The target is 8-oxo-dGTP diphosphatase from Flavobacterium lacus.

Target sequence: MLNVTCAIILFQTKILVTQRSESMKLPLKWEFPGGKLEMGESEEACIIREIKEEINLNILPLKKLSNCIHDYGSFQINLIPFVAKHISGEIHLTEHKAYQLLDKKELLSLDWAEADLPIVEEFLKLEL

Starting nanobody, numbered sequentially along the chain: QVQLQESGGGLVQAGGSLRLSCAASGNVSIIKTMGWYRQAPGKEREFVASITSRGYTRYADSVKGRFTISRDNAKNTVYLQMNSLKPEDTAVYYCAVRLKGRIVPLEGGQYWGQGTQVTVSS

Computed backbone of the complex, before any changes:
Amino acid sequence: MLNVTCAIILFQTKILVTQRSESMKLPLKWEFPGGKLEMGESEEACIIREIKEEINLNILPLKKLSNCIHDYGSFQINLIPFVAKHISGEIHLTEHKAYQLLDKKELLSLDWAEADLPIVEEFLKLEL
Amino acid sequence: QVQLQESGGGLVQAGGSLRLSCAASGNVSIIKTMGWYRQAPGKEREFVASITSRGYTRYADSVKGRFTISRDNAKNTVYLQMNSLKPEDTAVYYCAVRLKGRIVPLEGGQYWGQGTQVTVSS
């Protein structure tokens, strides 16, 4: 089981989403950005660090959503999602191919990584 | 497949300085961050410092102001300048890299060098 944080990052009413690169597994799928915990790292510290490293943004976690366990066959992933607010920094991608800033109603139009779909659905039900 | 080659450890008196280096080779295009961890006898391995390709740095509180991490992107090499060394800094220092991605077992993984001994005598 891989434990992976991810962030639904809010720019006022828009949501930041990112696209996996051609060289990654699941190429070109859309995902919420994040990564794996380091030794001794809390989930919140992890997502703050990962977003700074990957996108150059400072974020404030606002709310943890439900963990999403997804079975890819040879391994399982446990996504640990946070809704977070953009505090500062400009978007600069270090590993993703592209990003978009979308309204909630646009989210389901993307070609999501399968593990992220339940998180998108939970987020769409939230009143923020 | 990323290979890491560390150097620069040794014996130094308290108050002295050392400079560690770590060169990465192999599939270096998938490296997200480079950095250092350390493990003292009888203790768990702990974070020391890290740096991204854009130069964003992080430091453990215990080393801030004394250690400086830097990176040569053209050589895929990270350096740790350790000043004002204390006996408490005595440990095996491991070069570490974190890979890009979040989803599959090899993505976002952390790879370690063989370690280099730093000994600070009082």

All structures and binding effects here are computed rather than measured, so they may be mistaken.

Should R to Q at position 54 and I to E at position 103 go into affinity maturation? Binder R54 contacts target H92 and T94, while I103 rests against target R20, L26, Y72 and I77.

Yes, predicted binding improves, and both enter the parent sequence. Q54 keeps the T94 contact. E103 forms a salt bridge with R20 and a hydrogen bond with Y72, which may outweigh repulsion from target E31, though this variant cannot separate the replacements.

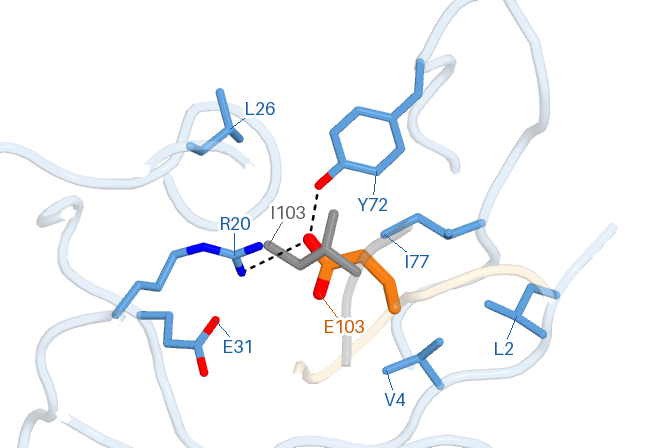
I to E at position 103 near target R20 and Y72, with the old side chain gray, the new one orange and target residues blue. These views use one predicted model apiece and draw its polar contacts as dashes; a bond that most other predictions lack is treated as absent in the text.

Say we engineer T to A at position 52, where the binder's threonine lies against target E53. Gain, loss or no real change?

A predicted gain, so A52 stays. Alanine only grazes E53. A smaller side chain may let CDR2 settle more comfortably, but the contacts alone do not explain the improvement.

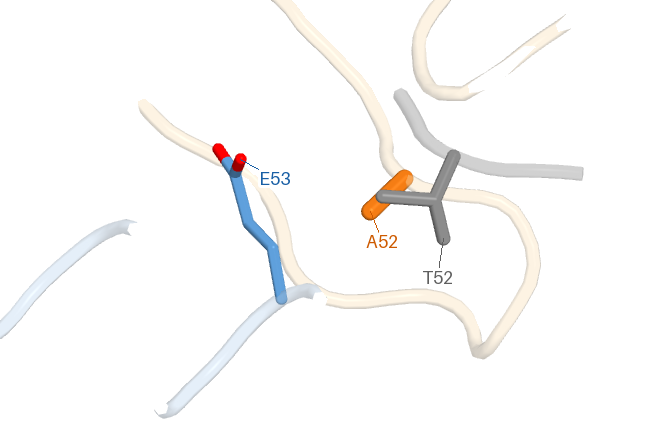
T to A at position 52 beside target E53.

Are S to R at position 53 and Q to N at position 54 worth making? Binder S53 brushes target T94, while Q54 touches target E53 and T94 and hydrogen-bonds to the E53 backbone.

Probably, yes. A gain is predicted, and both carry forward. N54 hydrogen-bonds to the backbone of target K52, binder A52 settles against E53, and R53 finds no stable partner. The loop may fit better, though neither replacement can take sole credit.

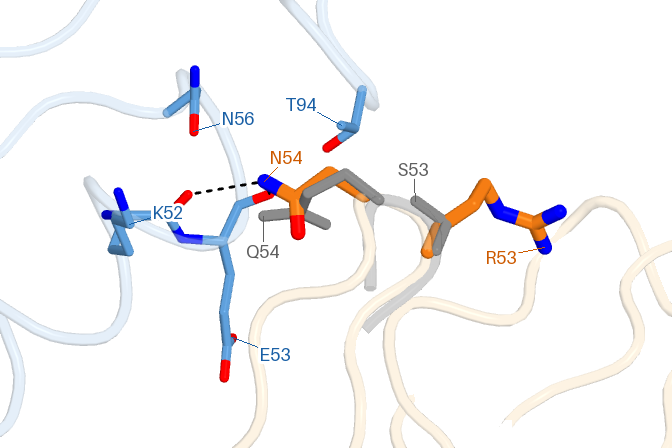
S to R at position 53 and Q to N at position 54, near target K52, E53 and T94.

Do K to I at position 100 and L to V at position 106 undermine the parent sequence? Binder K100 leans on target E95, and L106 skims target F75.

No, they are predicted to build on it, and both are kept. I100 still meets E95, while V106 makes no lasting contact. Binder R53 now engages target T94, and binder R58 gains a salt bridge to target E53, so the benefit may be indirect.

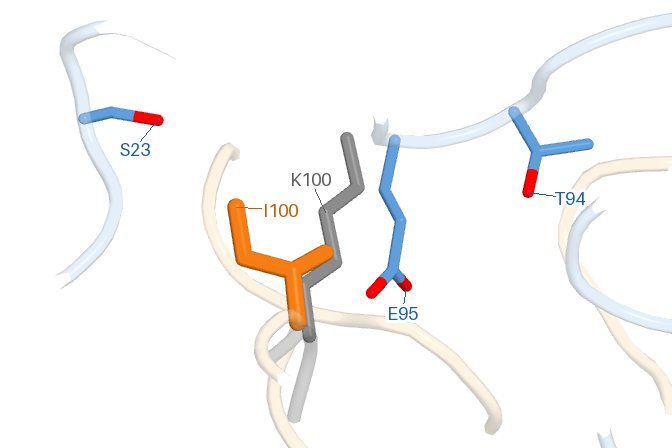
K to I at position 100 near target S23, T94 and E95.

Should the reversal E to I at position 103 go forward? The binder's glutamate pairs with target R20, hydrogen-bonds to Y72 and touches I77.

No, predicted binding weakens, so E103 stays. Isoleucine lies against target R20, Y72 and F75 but can form neither polar bond, suggesting that those bonds are worth more here than nonpolar contact alone.

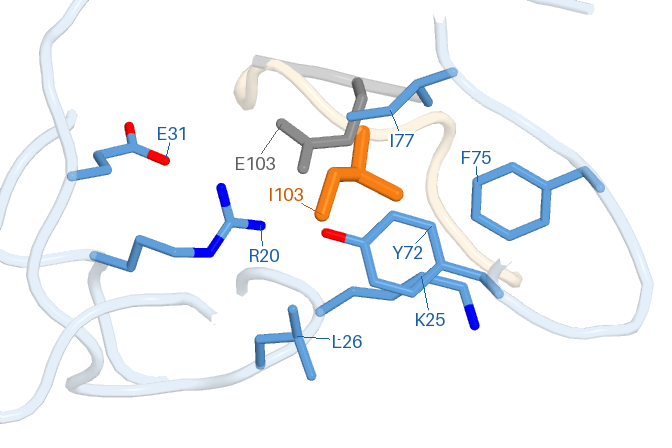
E to I at position 103 among target R20, Y72 and F75.

Suppose we introduce Y to M at position 56 and G to R at position 101. Binder Y56 rests on target K52 and E53, and the G101 backbone hydrogen-bonds to target E95. Does binding rise, fall or hold?

A large loss is predicted, and neither is kept. The variant cannot be placed reliably on the target, so its contacts are unknown. Losing the aromatic ring or crowding the glycine site could each contribute.

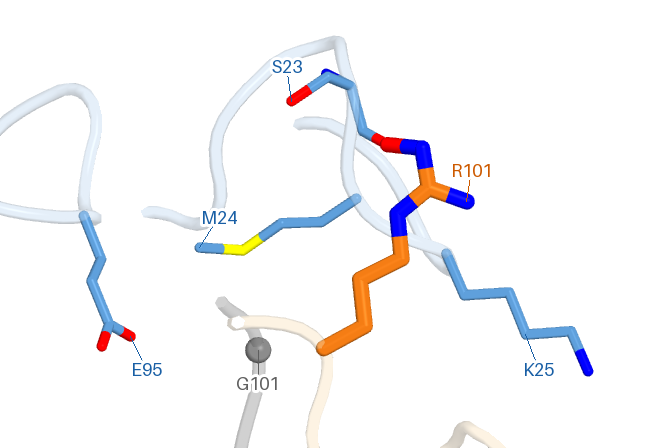
G to R at position 101 with target S23, M24, K25 and E95.

Is it worth combining R to T at position 102 with E to R at position 103? Binder R102 forms salt bridges with target E31 and D116 and hydrogen-bonds to the F32 backbone, while E103 engages target R20 and Y72.

Not for binding: little change is expected, and the parent sequence stands. R103 takes over the bonds to E31, D116 and F32, and T102 hydrogen-bonds to the backbone of target K36. This acidic site apparently accepts arginine from either position. New contacts from binder G101 and V104 to R20 may offset the missing glutamate.

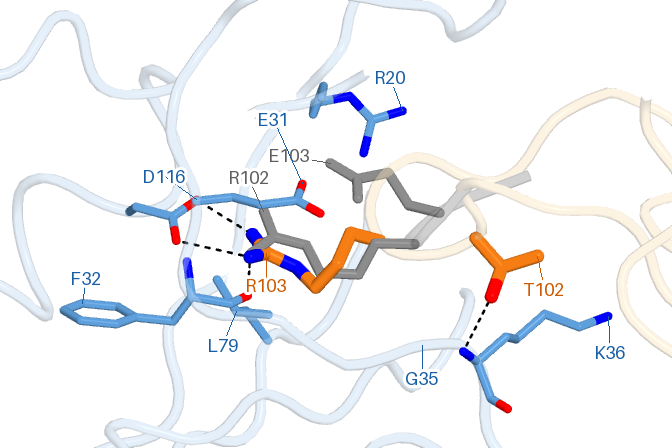
R to T at position 102 and E to R at position 103, near target E31, F32, K36 and D116.

Does R to K at position 102 undercut what the parent sequence does well? Besides its polar bonds, this binder arginine fits against target V4, E31, G34 and L79.

Yes, modelled binding drops, so R102 remains. Lysine preserves the salt bridges and the backbone hydrogen bond but loses L79. Charge alone seems insufficient, and arginine's broad, flat tip probably fills the site better.

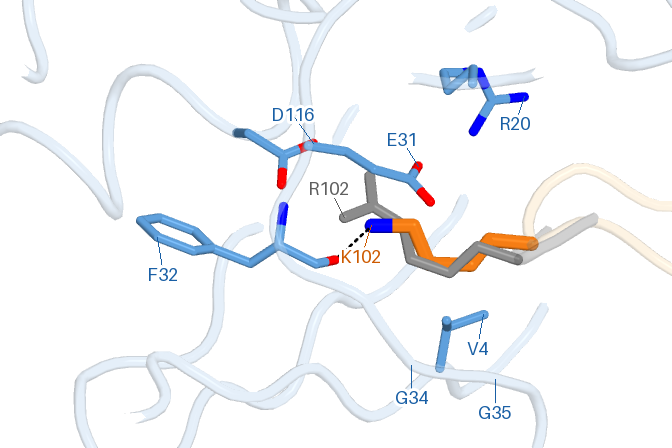
R to K at position 102 among target V4, E31, G34 and D116.

Does T to G at position 33, where the binder only just reaches target E53, belong in affinity maturation?

It is optional, since predicted binding is about the same, and T33 is retained. Glycine has no stable contact. Elsewhere, binder N54 and G109 gain hydrogen bonds while binder R58 loses its salt bridge to E53, among shifts that may cancel out.

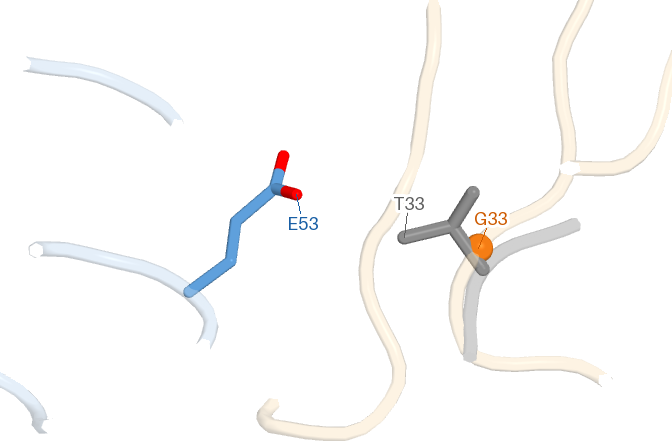
T to G at position 33 beside target E53.

Say we make E to Y at position 103, replacing the binder glutamate that bonds to target R20 and Y72. Better, worse or unchanged?

Worse, by prediction, so the variant is set aside. Tyrosine touches target R20, L26, Y72, F75 and I77, yet this broad contact apparently cannot repay the lost salt bridge and hydrogen bond.

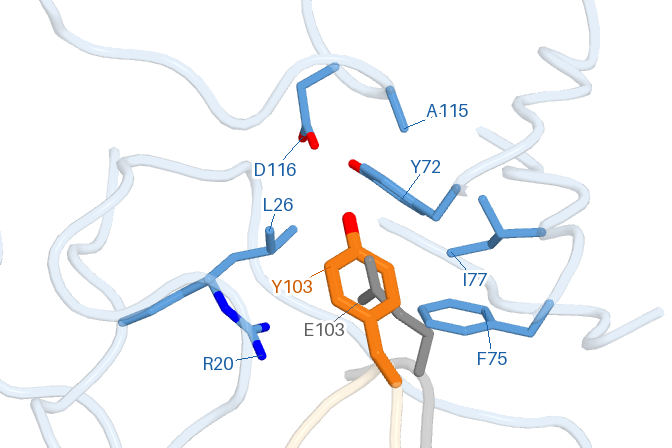
E to Y at position 103 among target R20, L26, Y72, F75 and I77.

Would N to R at position 54 with V to L at position 106 be worthwhile? Binder N54 hydrogen-bonds to the target's K52 backbone and touches T94, while V106 has no regular partner.

Probably not. Binding is predicted to fall sharply, and both are dropped. R54 reaches target N56, H92 and T94 without the backbone bond, binder R53 no longer rests against T94, and L106 remains unengaged. The contacts point toward position 54, though its effect is not isolated.

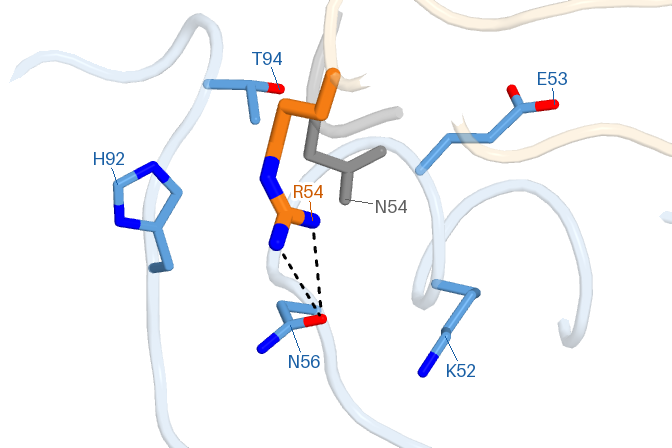
N to R at position 54 near target K52, N56, H92 and T94.

Do G to R at position 101 and V to Y at position 104 compromise the parent sequence? Binder G101 bonds through its backbone to target E95, and V104 lightly touches target L2.

Yes, predicted binding suffers greatly, so neither is adopted. R101 loses that bond and merely grazes target S23, while Y104 lies against target R20, Y72 and I77. Binder R53 and R58 also lose contacts, suggesting that the added bulk shifts the nanobody.

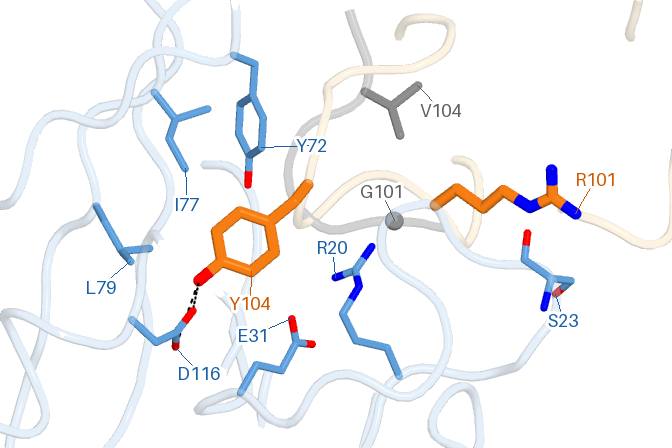
G to R at position 101 and V to Y at position 104 near target R20, S23 and Y72, with the old binder overlaid on the new pose.

Should we advance Y to N at position 56 with E to Q at position 103? Binder Y56 covers target K52 and E53, and E103 bonds to target R20 and Y72.

No, computed binding is much weaker. N56 scarcely reaches E53, and Q103 keeps the Y72 hydrogen bond but lacks the charge for a salt bridge. Both losses plausibly matter.

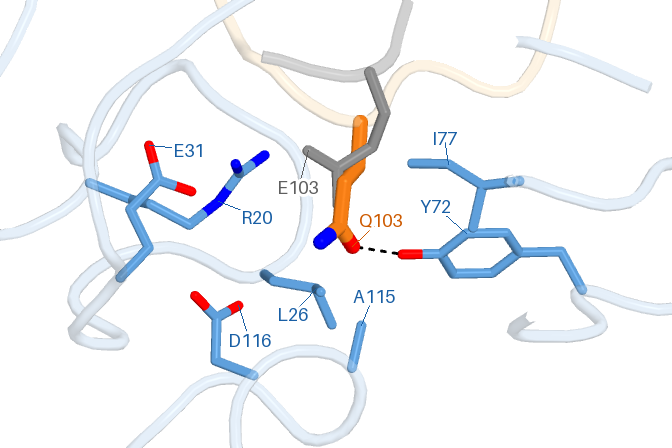
E to Q at position 103 near target R20, Y72 and I77.

Imagine R to D at position 98, where the binder's arginine forms salt bridges with target E38, E50 and E53. Gain, loss or neither?

A large predicted loss, so R98 is retained. Aspartate holds no steady contact. It gives up the salt bridges and is probably repelled by this acidic cluster.

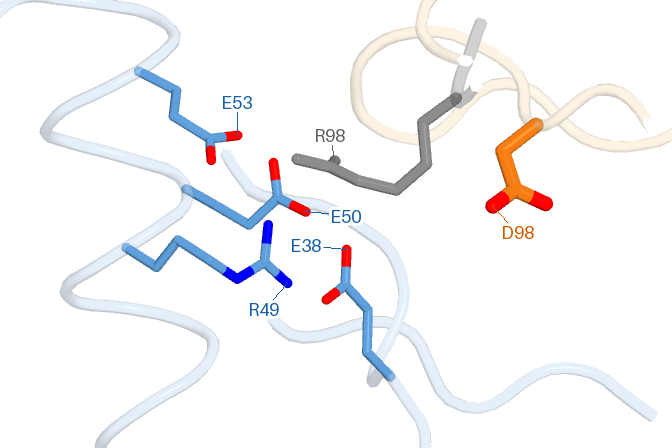
R to D at position 98 near target E38, R49, E50 and E53.

Is I to S at position 30 worth pairing with E to I at position 103? Binder I30 has no consistent target contact, while E103 holds target R20 and Y72.

Probably not. Weaker binding is expected, and the parent sequence is unchanged. S30 is likewise unengaged, and I103 sits against target R20, L26, Y72 and F75. As with isoleucine alone, the lost polar bonds are the likely cause.

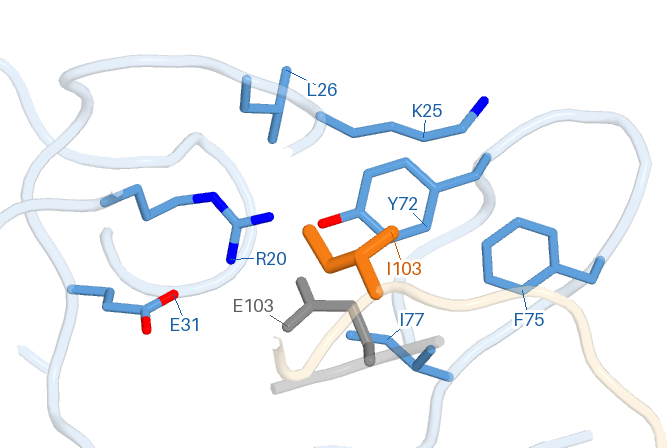
E to I at position 103 among target R20, L26, Y72 and F75.

Which design comes out best overall?

It is the nanobody carrying A52, R53, N54, I100, E103 and V106, which has a confidently modelled interface and is predicted to bind far better than the start.

Final sequence: QVQLQESGGGLVQAGGSLRLSCAASGNVSIIKTMGWYRQAPGKEREFVASIARNGYTRYADSVKGRFTISRDNAKNTVYLQMNSLKPEDTAVYYCAVRLIGREVPVEGGQYWGQGTQVTVSS

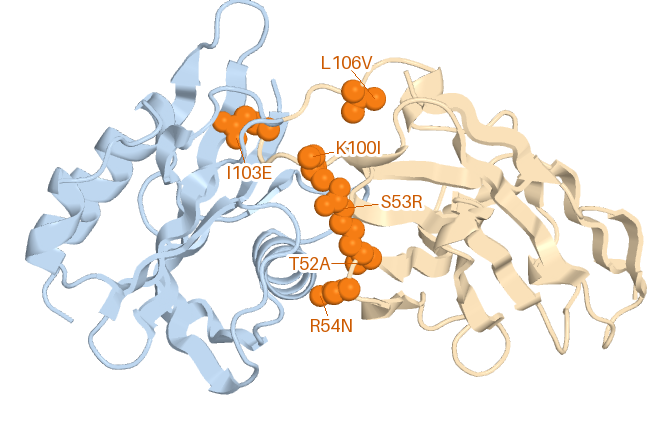
The final complex, with the target pale blue, the binder pale orange and side chains that differ from the start as orange spheres.

What does this target want from a binder?

The predictions favor matched charges, especially in CDR3. Binder R98 faces target E38, E50 and E53, with K32 and R58 adding salt bridges of untested importance. The site at target E31 and D116 prefers arginine to lysine at binder position 102, although a rearranged loop can supply it from 103. With R102 in place, glutamate at 103 suits target R20 and Y72 better than isoleucine or tyrosine does.

In CDR2, the predictions favor a small alanine at 52 and, on evidence from paired replacements, a hydrogen-bonding asparagine at 54 and an aromatic tyrosine at 56. They argue against reversing the charge at 98 and, less conclusively, against bulky replacements for binder G101 and V104.